# Editing a nanobody against amicyanin-alpha

The target is amicyanin-alpha from Hyphomicrobiaceae. Amicyanins are small copper proteins that transfer electrons.

Target sequence: MRSVWRRAALIVLAQALAVPAPAGEVVQVKINDLAFVPAEITVKVGDKIEWVNEDFIDHTATAKSGEWDVMVPAGKSGQVPLDHAATITYFCRVHPGMTGTIQVSADR

The binder is a 116-residue nanobody, starting from this sequence: QLQLVESGGGLVQAGGSLRLSCTASGSTRLAGWFRQGPGKEREFVAVIKWSSGSTYYVDSVKGRFTISRDNAKNTLYLQMNSLKSEDTAVYYCAARSPRDTLETYWGKGTRVTVSS

Predicted starting complex, target first:
Amino acid sequence: MRSVWRRAALIVLAQALAVPAPAGEVVQVKINDLAFVPAEITVKVGDKIEWVNEDFIDHTATAKSGEWDVMVPAGKSGQVPLDHAATITYFCRVHPGMTGTIQVSADR
Amino acid sequence: QLQLVESGGGLVQAGGSLRLSCTASGSTRLAGWFRQGPGKEREFVAVIKWSSGSTYYVDSVKGRFTISRDNAKNTLYLQMNSLKSEDTAVYYCAARSPRDTLETYWGKGTRVTVSS
Repeated sequence: MRSVWRRAALIVLAQALAVPAPAGEVVQVKINDLAFVPAEITVKVGDKIEWVNEDFIDHTATAKSGEWDVMVPAGKSGQVPLDHAATITYFCRVHPGMTGTIQVSADR
Repeated sequence: QLQLVESGGGLVQAGGSLRLSCTASGSTRLAGWFRQGPGKEREFVAVIKWSSGSTYYVDSVKGRFTISRDNAKNTLYLQMNSLKSEDTAVYYCAARSPRDTLETYWGKGTRVTVSS
């Protein structure tokens, strides 16, 4: 009389937890008194800029290169993603003396 | 609490002139004029930075309207020349106080009617 030993194969599934790529940061720039505050910033590829218009006047954030033109109505916000390393100068089309600079670093 | 009182509105013939005044109860930092025509949303007209005197205008009024201020009287002006029927609106004074950078104060408005 012999019992048949069934080998249960224990398959250990190593679940590789995919770490999601870190979400880019949202970096705020305020618009106040016809100025971008701060006027110069450094950010990383994958970040977004959020302009928060604290004026009672409509503004834009318009890249000098023409690669984006963000409308920012009075009391509202506007965003743009930054998808490549660059030094970007920008201005308000409504107030050309309102200028800013974004340095976008590839370093992550 | 900043209070703003507009005056100088009225009925004027096309091609005519008016000067609007806005007296503030205290100091301002950024001050300007907006208008609301019949059935329209309120729109920007002109702004002045109080300290520097720097000005900006909506394109439709450039060369016809002049914003100015009198610091001794805490008074904002809008000189409106070469008036057109499309300038018919209620004109509102708006200002930012140096003490409350996030709040805009509004006057009650003064009516301007441009007849043809």

Both chains are numbered sequentially, without an antibody scheme. The site on the target is mostly loop: N32 lies in a strand, and the rest comprises D33 and L34, the stretch E54, D55, F56 and I57, and the stretch from V94 to M98. It sets acidic side chains right beside hydrophobic ones. All structures and binding changes here are computed predictions, not observations.

Each design is built on the baseline, meaning the best design so far, and is compared with it.

## R96->S

In the starting nanobody, R96 hydrogen-bonds to the backbone of target E54 and lies against target D55 and F56. The R96->S variant is predicted to outperform the start in binding, and it becomes the baseline.

Serine only grazes target F56, but binder L30 now reaches target D55 and binder F34 reaches target I57. Removing the long arginine probably lets these hydrophobic neighbours settle onto the loop, which seems worth more than the lost hydrogen bond.

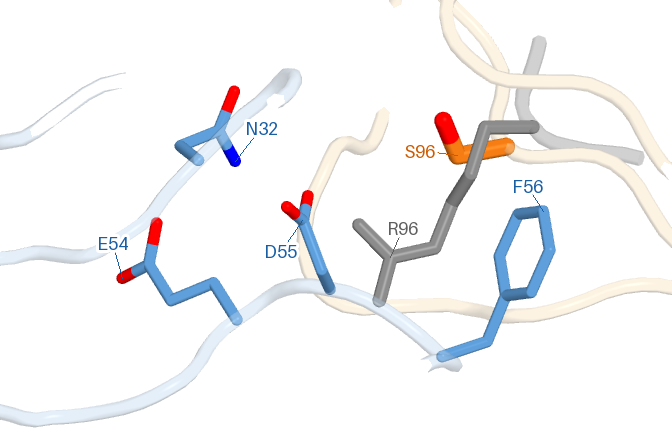
R96->S, with the old side chain in gray, the new one in orange, and target N32, E54, D55 and F56 in blue. The close-ups each come from a single predicted structure, whose polar contacts are dashed; the text counts only contacts that most of the models share.

## L30->G/Y56->R/T101->R

Binder L30 nestles among target L34, D55, F56 and I57. Binder Y56 rests on target L34 and H95, while T101 brushes target N32 and E54. The prediction for these edits is that binding is sharply down, so the baseline stays.

No reliable bound structure emerges. Glycine would leave a hollow at the centre of the interface, and arginine would replace an aromatic contact with a charge, but the effects cannot be separated.

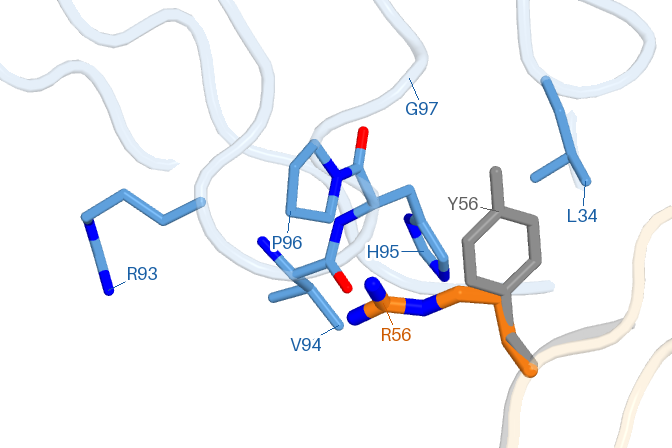
Y56->R, with the variant laid onto the earlier pose, near target L34, V94, H95, P96 and G97.

## L30->F/Y56->H

Here the binder's central leucine becomes aromatic, and its tyrosine against target L34 and H95 becomes a smaller, more polar ring. With both edits applied, predicted binding is greatly reduced, and neither is kept.

The nanobody cannot be placed with confidence. Phenylalanine may be too bulky for the space between target L34 and F56, though the histidine could also contribute.

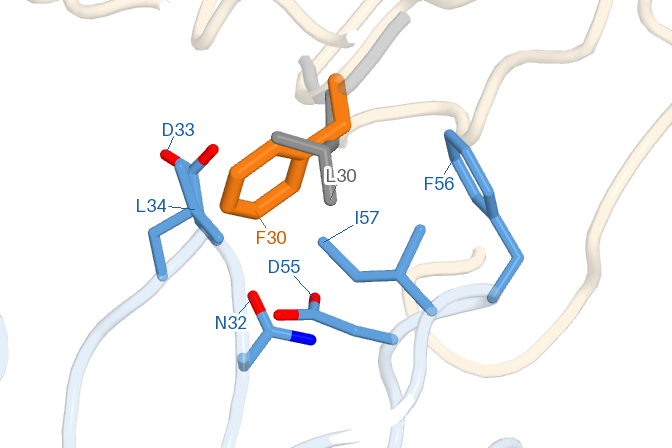
L30->F, with the variant laid onto the earlier pose, among target L34, D55, F56 and I57.

## L30->F/S51->R/L102->I

The same phenylalanine is combined with edits to binder S51, which skims target D33, and L102, which leans on target E54. If the binder takes all three, the complex is expected to be far less stable, and the baseline stands.

Again there is no dependable structure to interpret. L30->F is the suspect shared with the previous design, although neither design isolates it.

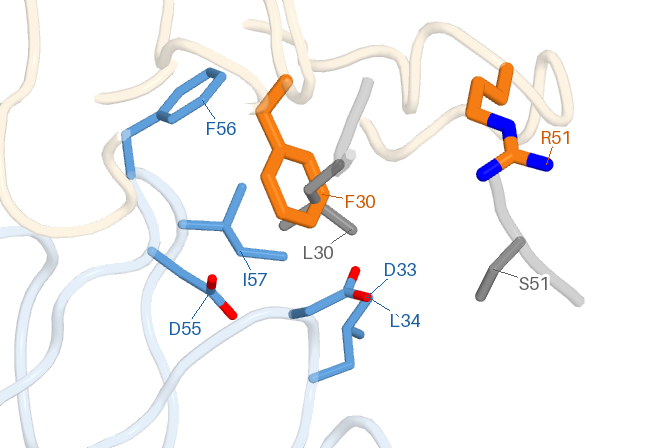
L30->F and S51->R with target D33, L34, D55, F56 and I57.

## K49->R/S52->D/T55->S

Binder K49 lies against target D33 and hydrogen-bonds to its backbone, whereas binder S52 and T55 make no lasting contact. The nanobody carrying these edits outperforms the baseline in modelled binding, and all three go forward.

R49 hydrogen-bonds to the backbone of target L34 as well as D33, while binder D52 and S55 remain out of contact. A broad guanidinium group can span neighbouring carbonyls more easily than a lysine amine. That is the likeliest source of the gain, though the other edits could act indirectly.

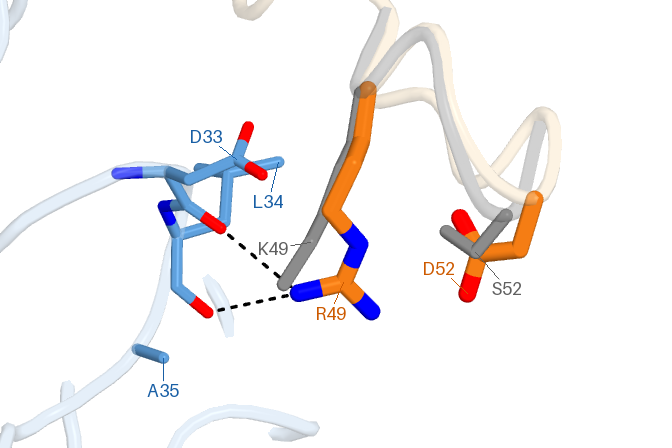
K49->R and S52->D, with the old binder laid onto the new pose, beside target D33, L34 and A35.

## R49->F

Binder R49, bonded to the backbone of target D33 and L34, becomes phenylalanine. The edit severely compromises predicted affinity, so arginine stays.

The variant has no trustworthy placement on the target. A phenyl ring cannot donate hydrogen bonds, and would presumably leave those backbone carbonyls without a partner.

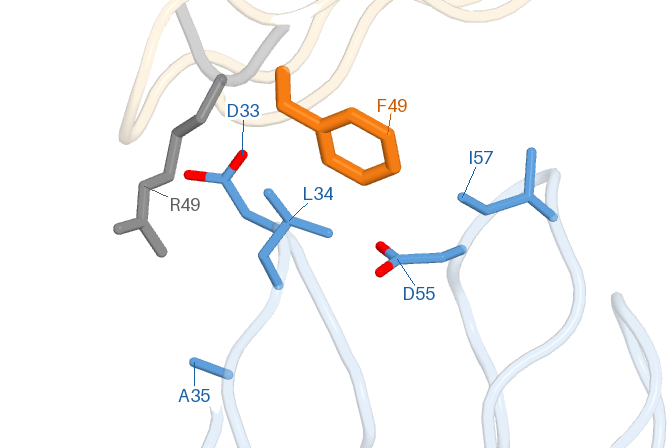
R49->F with target D33, L34, A35, D55 and I57.

## S51->R/E103->Q

Binder S51 makes glancing contact with target D33, and binder E103 has no steady partner. This variant's predicted binding parallels that of the baseline, which is retained.

R51 forms a salt bridge with target D33, and Q103 stays uninvolved. An ion pair at the rim may only just repay the cost of shedding water and ordering a long side chain.

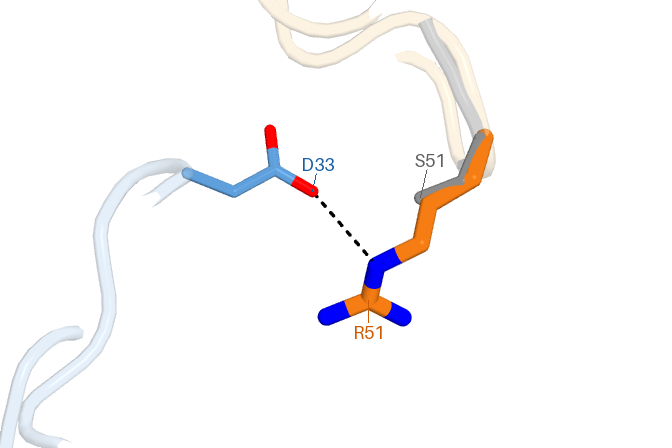
S51->R beside target D33.

## T101->I

Binder T101, lightly touching target N32 and E54, becomes hydrophobic. The computed call is that binding is flat, and the edit is not adopted.

Isoleucine touches the same residues just as lightly, and binder Y56 picks up a contact with target P96. Position 101 seems too peripheral to bury the added hydrocarbon.

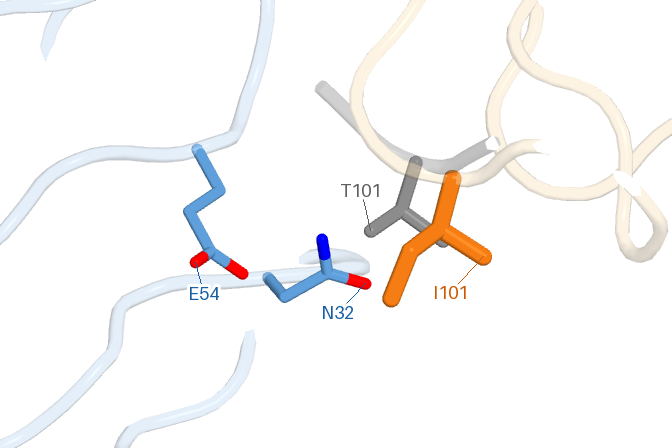
T101->I near target N32 and E54.

## S54->V/T101->S

Binder S54 grazes target L34, and T101 sits at the fringe of target N32 and E54. With these edits applied, binding is predicted to be enhanced, and the pair joins the baseline.

Both new side chains keep the same faint contacts, so the contacts do not explain the gain, and neither edit can be credited alone.

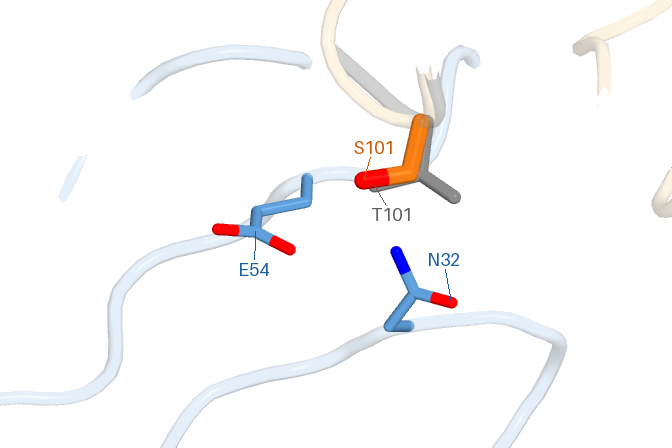
T101->S near target N32 and E54.

## R29->N/S101->G

Binder R29 hydrogen-bonds to target N32 and forms a salt bridge with target D33, while S101 skims target N32 and E54. With both shortened, the modelled complex is about as stable as before, and the baseline is unchanged.

N29 loses those polar bonds and only brushes the same residues. G101 remains marginal, and binder V47 gains contact with target F56. Either the arginine's bonds are worth little overall, or the other changes make up for them.

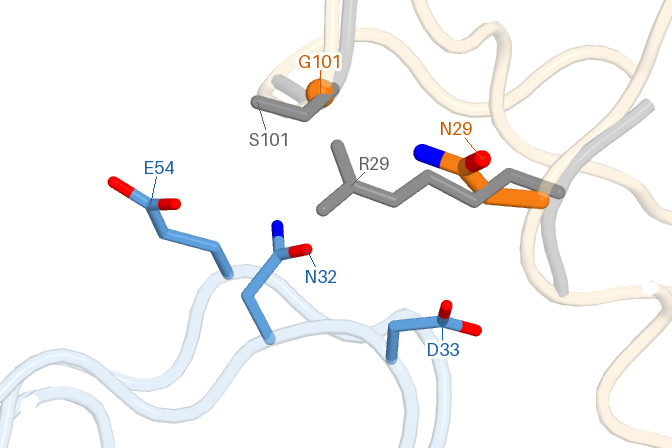
R29->N and S101->G with target N32, D33 and E54.

## R49->H/A95->W

Binder R49 holds the backbone of target D33 and L34, and binder A95 just reaches target F56. The nanobody carrying these edits falls far short of the baseline in predicted binding and is set aside.

H49 still meets target D33 but makes no backbone hydrogen bonds, and binder L30 loses target I57. Tryptophan, for all its size, adds no real contact. Histidine is probably too short to replace arginine, though the tryptophan may also disturb the fit.

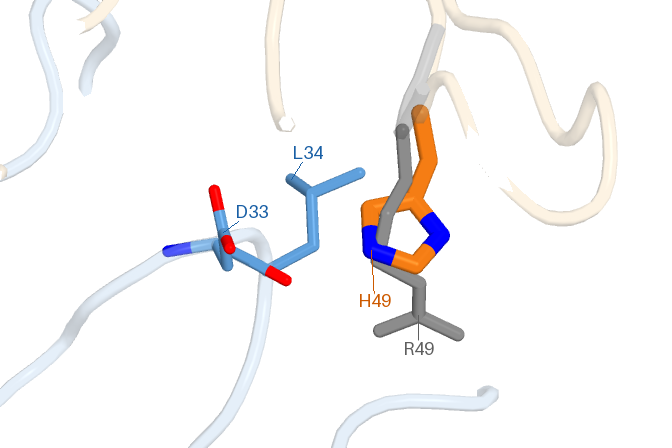
R49->H beside target D33 and L34.

## R49->K/S96->N/S101->T

The binder's backbone-binding R49 and peripheral S101 revert to their starting residues, and S96, now resting against target F56, is enlarged. Together the edits compromise predicted affinity, and none is kept.

K49 contacts target D33 without hydrogen bonding, N96 only skims target E54 and F56, and binder L30 loses target I57. T101 gains a hydrogen bond to target N32, apparently too little to offset these losses.

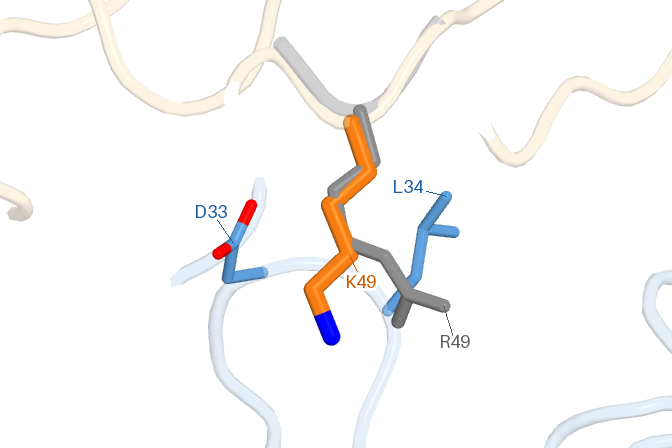
R49->K beside target D33 and L34.

## S96->V

Binder S96, against the ring of target F56, becomes valine. This variant's predicted binding badly underperforms the baseline, so serine stays.

Valine still contacts target F56, and binder V47 now does too. However, L30 loses target I57, and R49 loses its bond to the backbone of target L34. A hydrophobic residue looks natural beside phenylalanine, but the branched side chain probably shifts the whole nanobody. As with the original arginine, extra bulk here seems to cost contacts elsewhere.

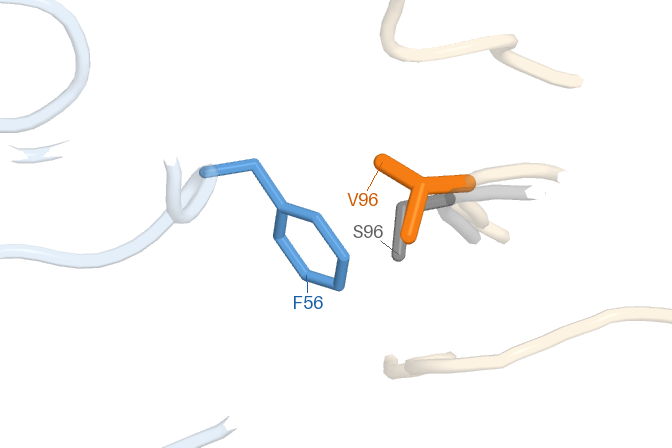
S96->V beside target F56.

## R49->K/E103->K

Lysine replaces both binder R49, on the backbone of target D33 and L34, and binder E103, which has no persistent contact. The prediction is that binding is down, and the baseline holds.

K49 touches target D33 without the backbone bonds, K103 finds no partner, and binder R29 loses its salt bridge to target D33. Both designs that restore lysine at 49 fare worse, which supports a preference for arginine's geometry over charge alone, although each carries other edits.

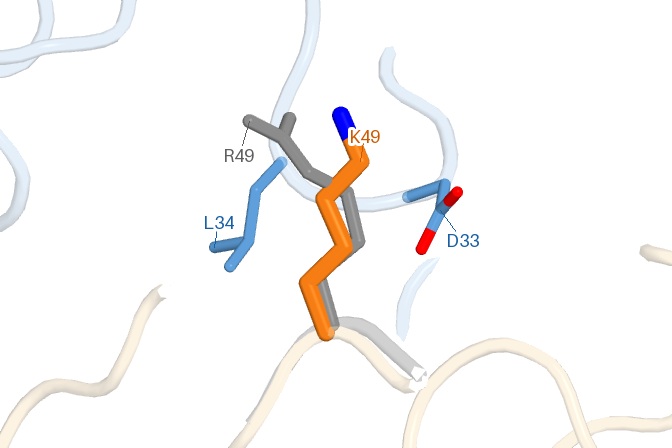
R49->K with target D33 and L34.

## R29->F/G32->R

Binder R29 makes polar bonds to target N32 and D33, and binder G32 lies just within reach of target F56. If the binder acquires these edits, the complex is predicted to be much less stable, so both are dropped.

No convincing bound arrangement is found. Since losing R29 is tolerated in the asparagine design, suspicion falls on an arginine at 32 crowding target F56. Phenylalanine beside the acidic target D33 could also hurt.

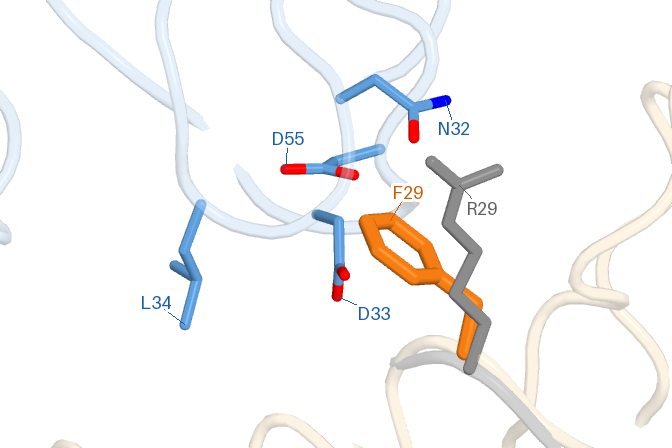
R29->F, with the variant laid onto the earlier pose, near target N32, D33, L34 and D55.

## R49->Y

Tyrosine replaces the binder arginine that bonds to the backbone of target D33 and L34. This nanobody greatly underperforms the baseline in computed binding and is not carried forward.

Its position on the target is uncertain. Tyrosine can donate a hydrogen bond, but a hydroxyl on a rigid ring presumably cannot reproduce arginine's flexible reach and spread of donors.

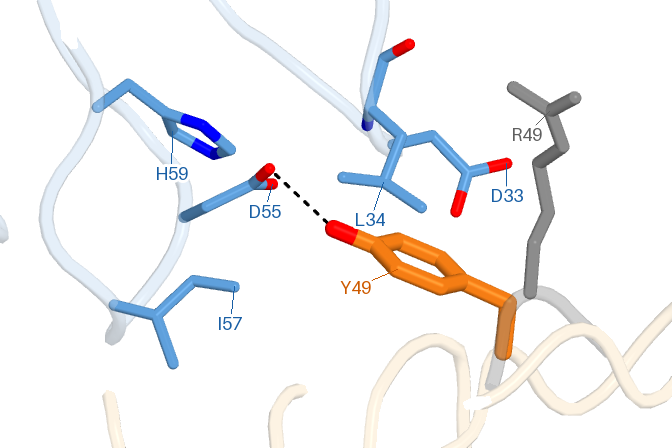
R49->Y with target D33, L34, D55, I57 and H59.

## L30->I

Binder L30, seated among target L34, D55, F56 and I57, is exchanged for its isomer. The edit sharply lowers predicted affinity, and leucine is retained.

I30 keeps target L34, D55 and F56 but trades I57 for D33, while binder V47 gains target L34. Size and hydrophobicity hardly change, so shape is the likely cause: branching nearer the backbone appears to draw the side chain away from target I57.

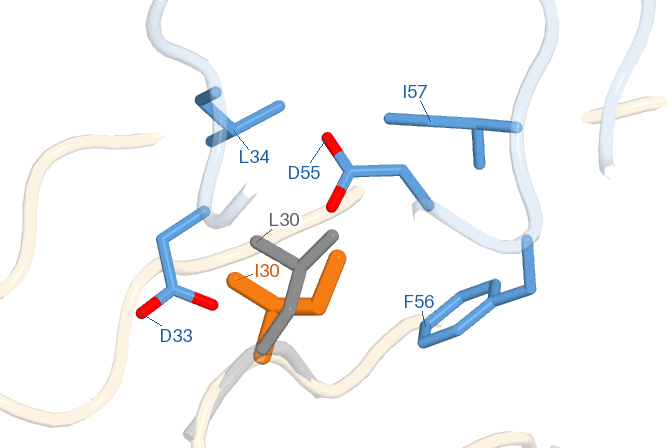
L30->I among target D33, L34, D55, F56 and I57.

## V54->I

Binder V54, in slight contact with target L34, grows by a carbon. The variant's predicted binding matches the baseline, so valine stays.

Isoleucine makes the same slight contact, suggesting that the extra carbon remains outside the interface.

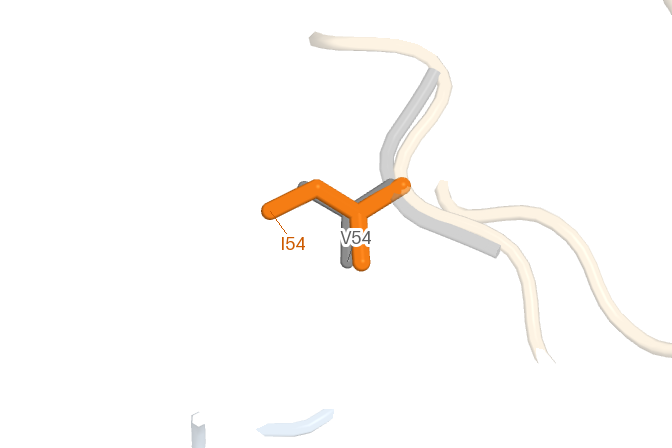
V54->I, with no target residue close enough to be drawn.

## The best design

The best design carries K49->R/S52->D/S54->V/T55->S/R96->S/T101->S. It is predicted to bind far better than the start, and its interface is modelled with confidence.

Its sequence is: QLQLVESGGGLVQAGGSLRLSCTASGSTRLAGWFRQGPGKEREFVAVIRWSDGVSYYVDSVKGRFTISRDNAKNTLYLQMNSLKSEDTAVYYCAASSPRDSLETYWGKGTRVTVSS

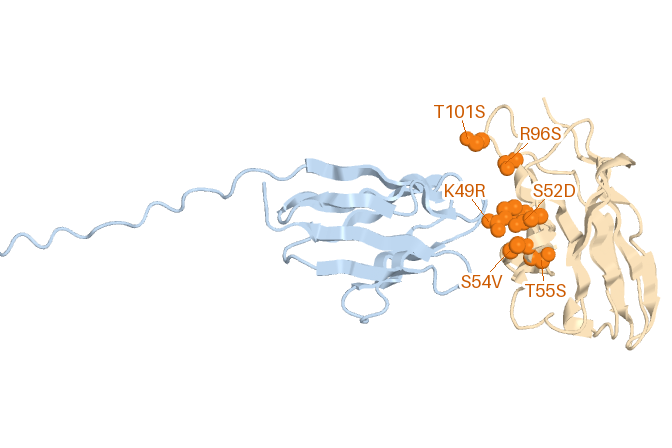
The whole final complex, with the target in pale blue, the binder in pale orange and the side chains that differ from the start as orange spheres.

## What this target wants from a binder

The predictions favor a close, largely hydrophobic fit around target F56 and I57. Binder L30 and F34 touch both, F44 and V47 cover target I57, and A94, S96 and T104 surround target F56. Position 30 wants leucine's particular shape, and position 96 does best with a small serine. On the flanks, binder L102 meets target E54, and binder Y56 lies against target L34 and H95 while bonding to the backbone of target G97, though neither position is tested alone.

The favored polar anchor is arginine at binder 49, hydrogen-bonded to the backbone of target D33 and L34. Salt bridges to target D33 from binder 29 or 51 appear to matter less, and binder positions 54 and 101 accept some variety.

The predictions argue against aromatic residues at binder 49 and beta-branched residues at 30 or 96. Less directly, from combined edits, they also discourage lysine at 49, glycine or phenylalanine at 30, and a large residue in place of binder G32. New contacts at the rim are not expected to repay any loosening of L30 against target I57, or of R49 against the target backbone.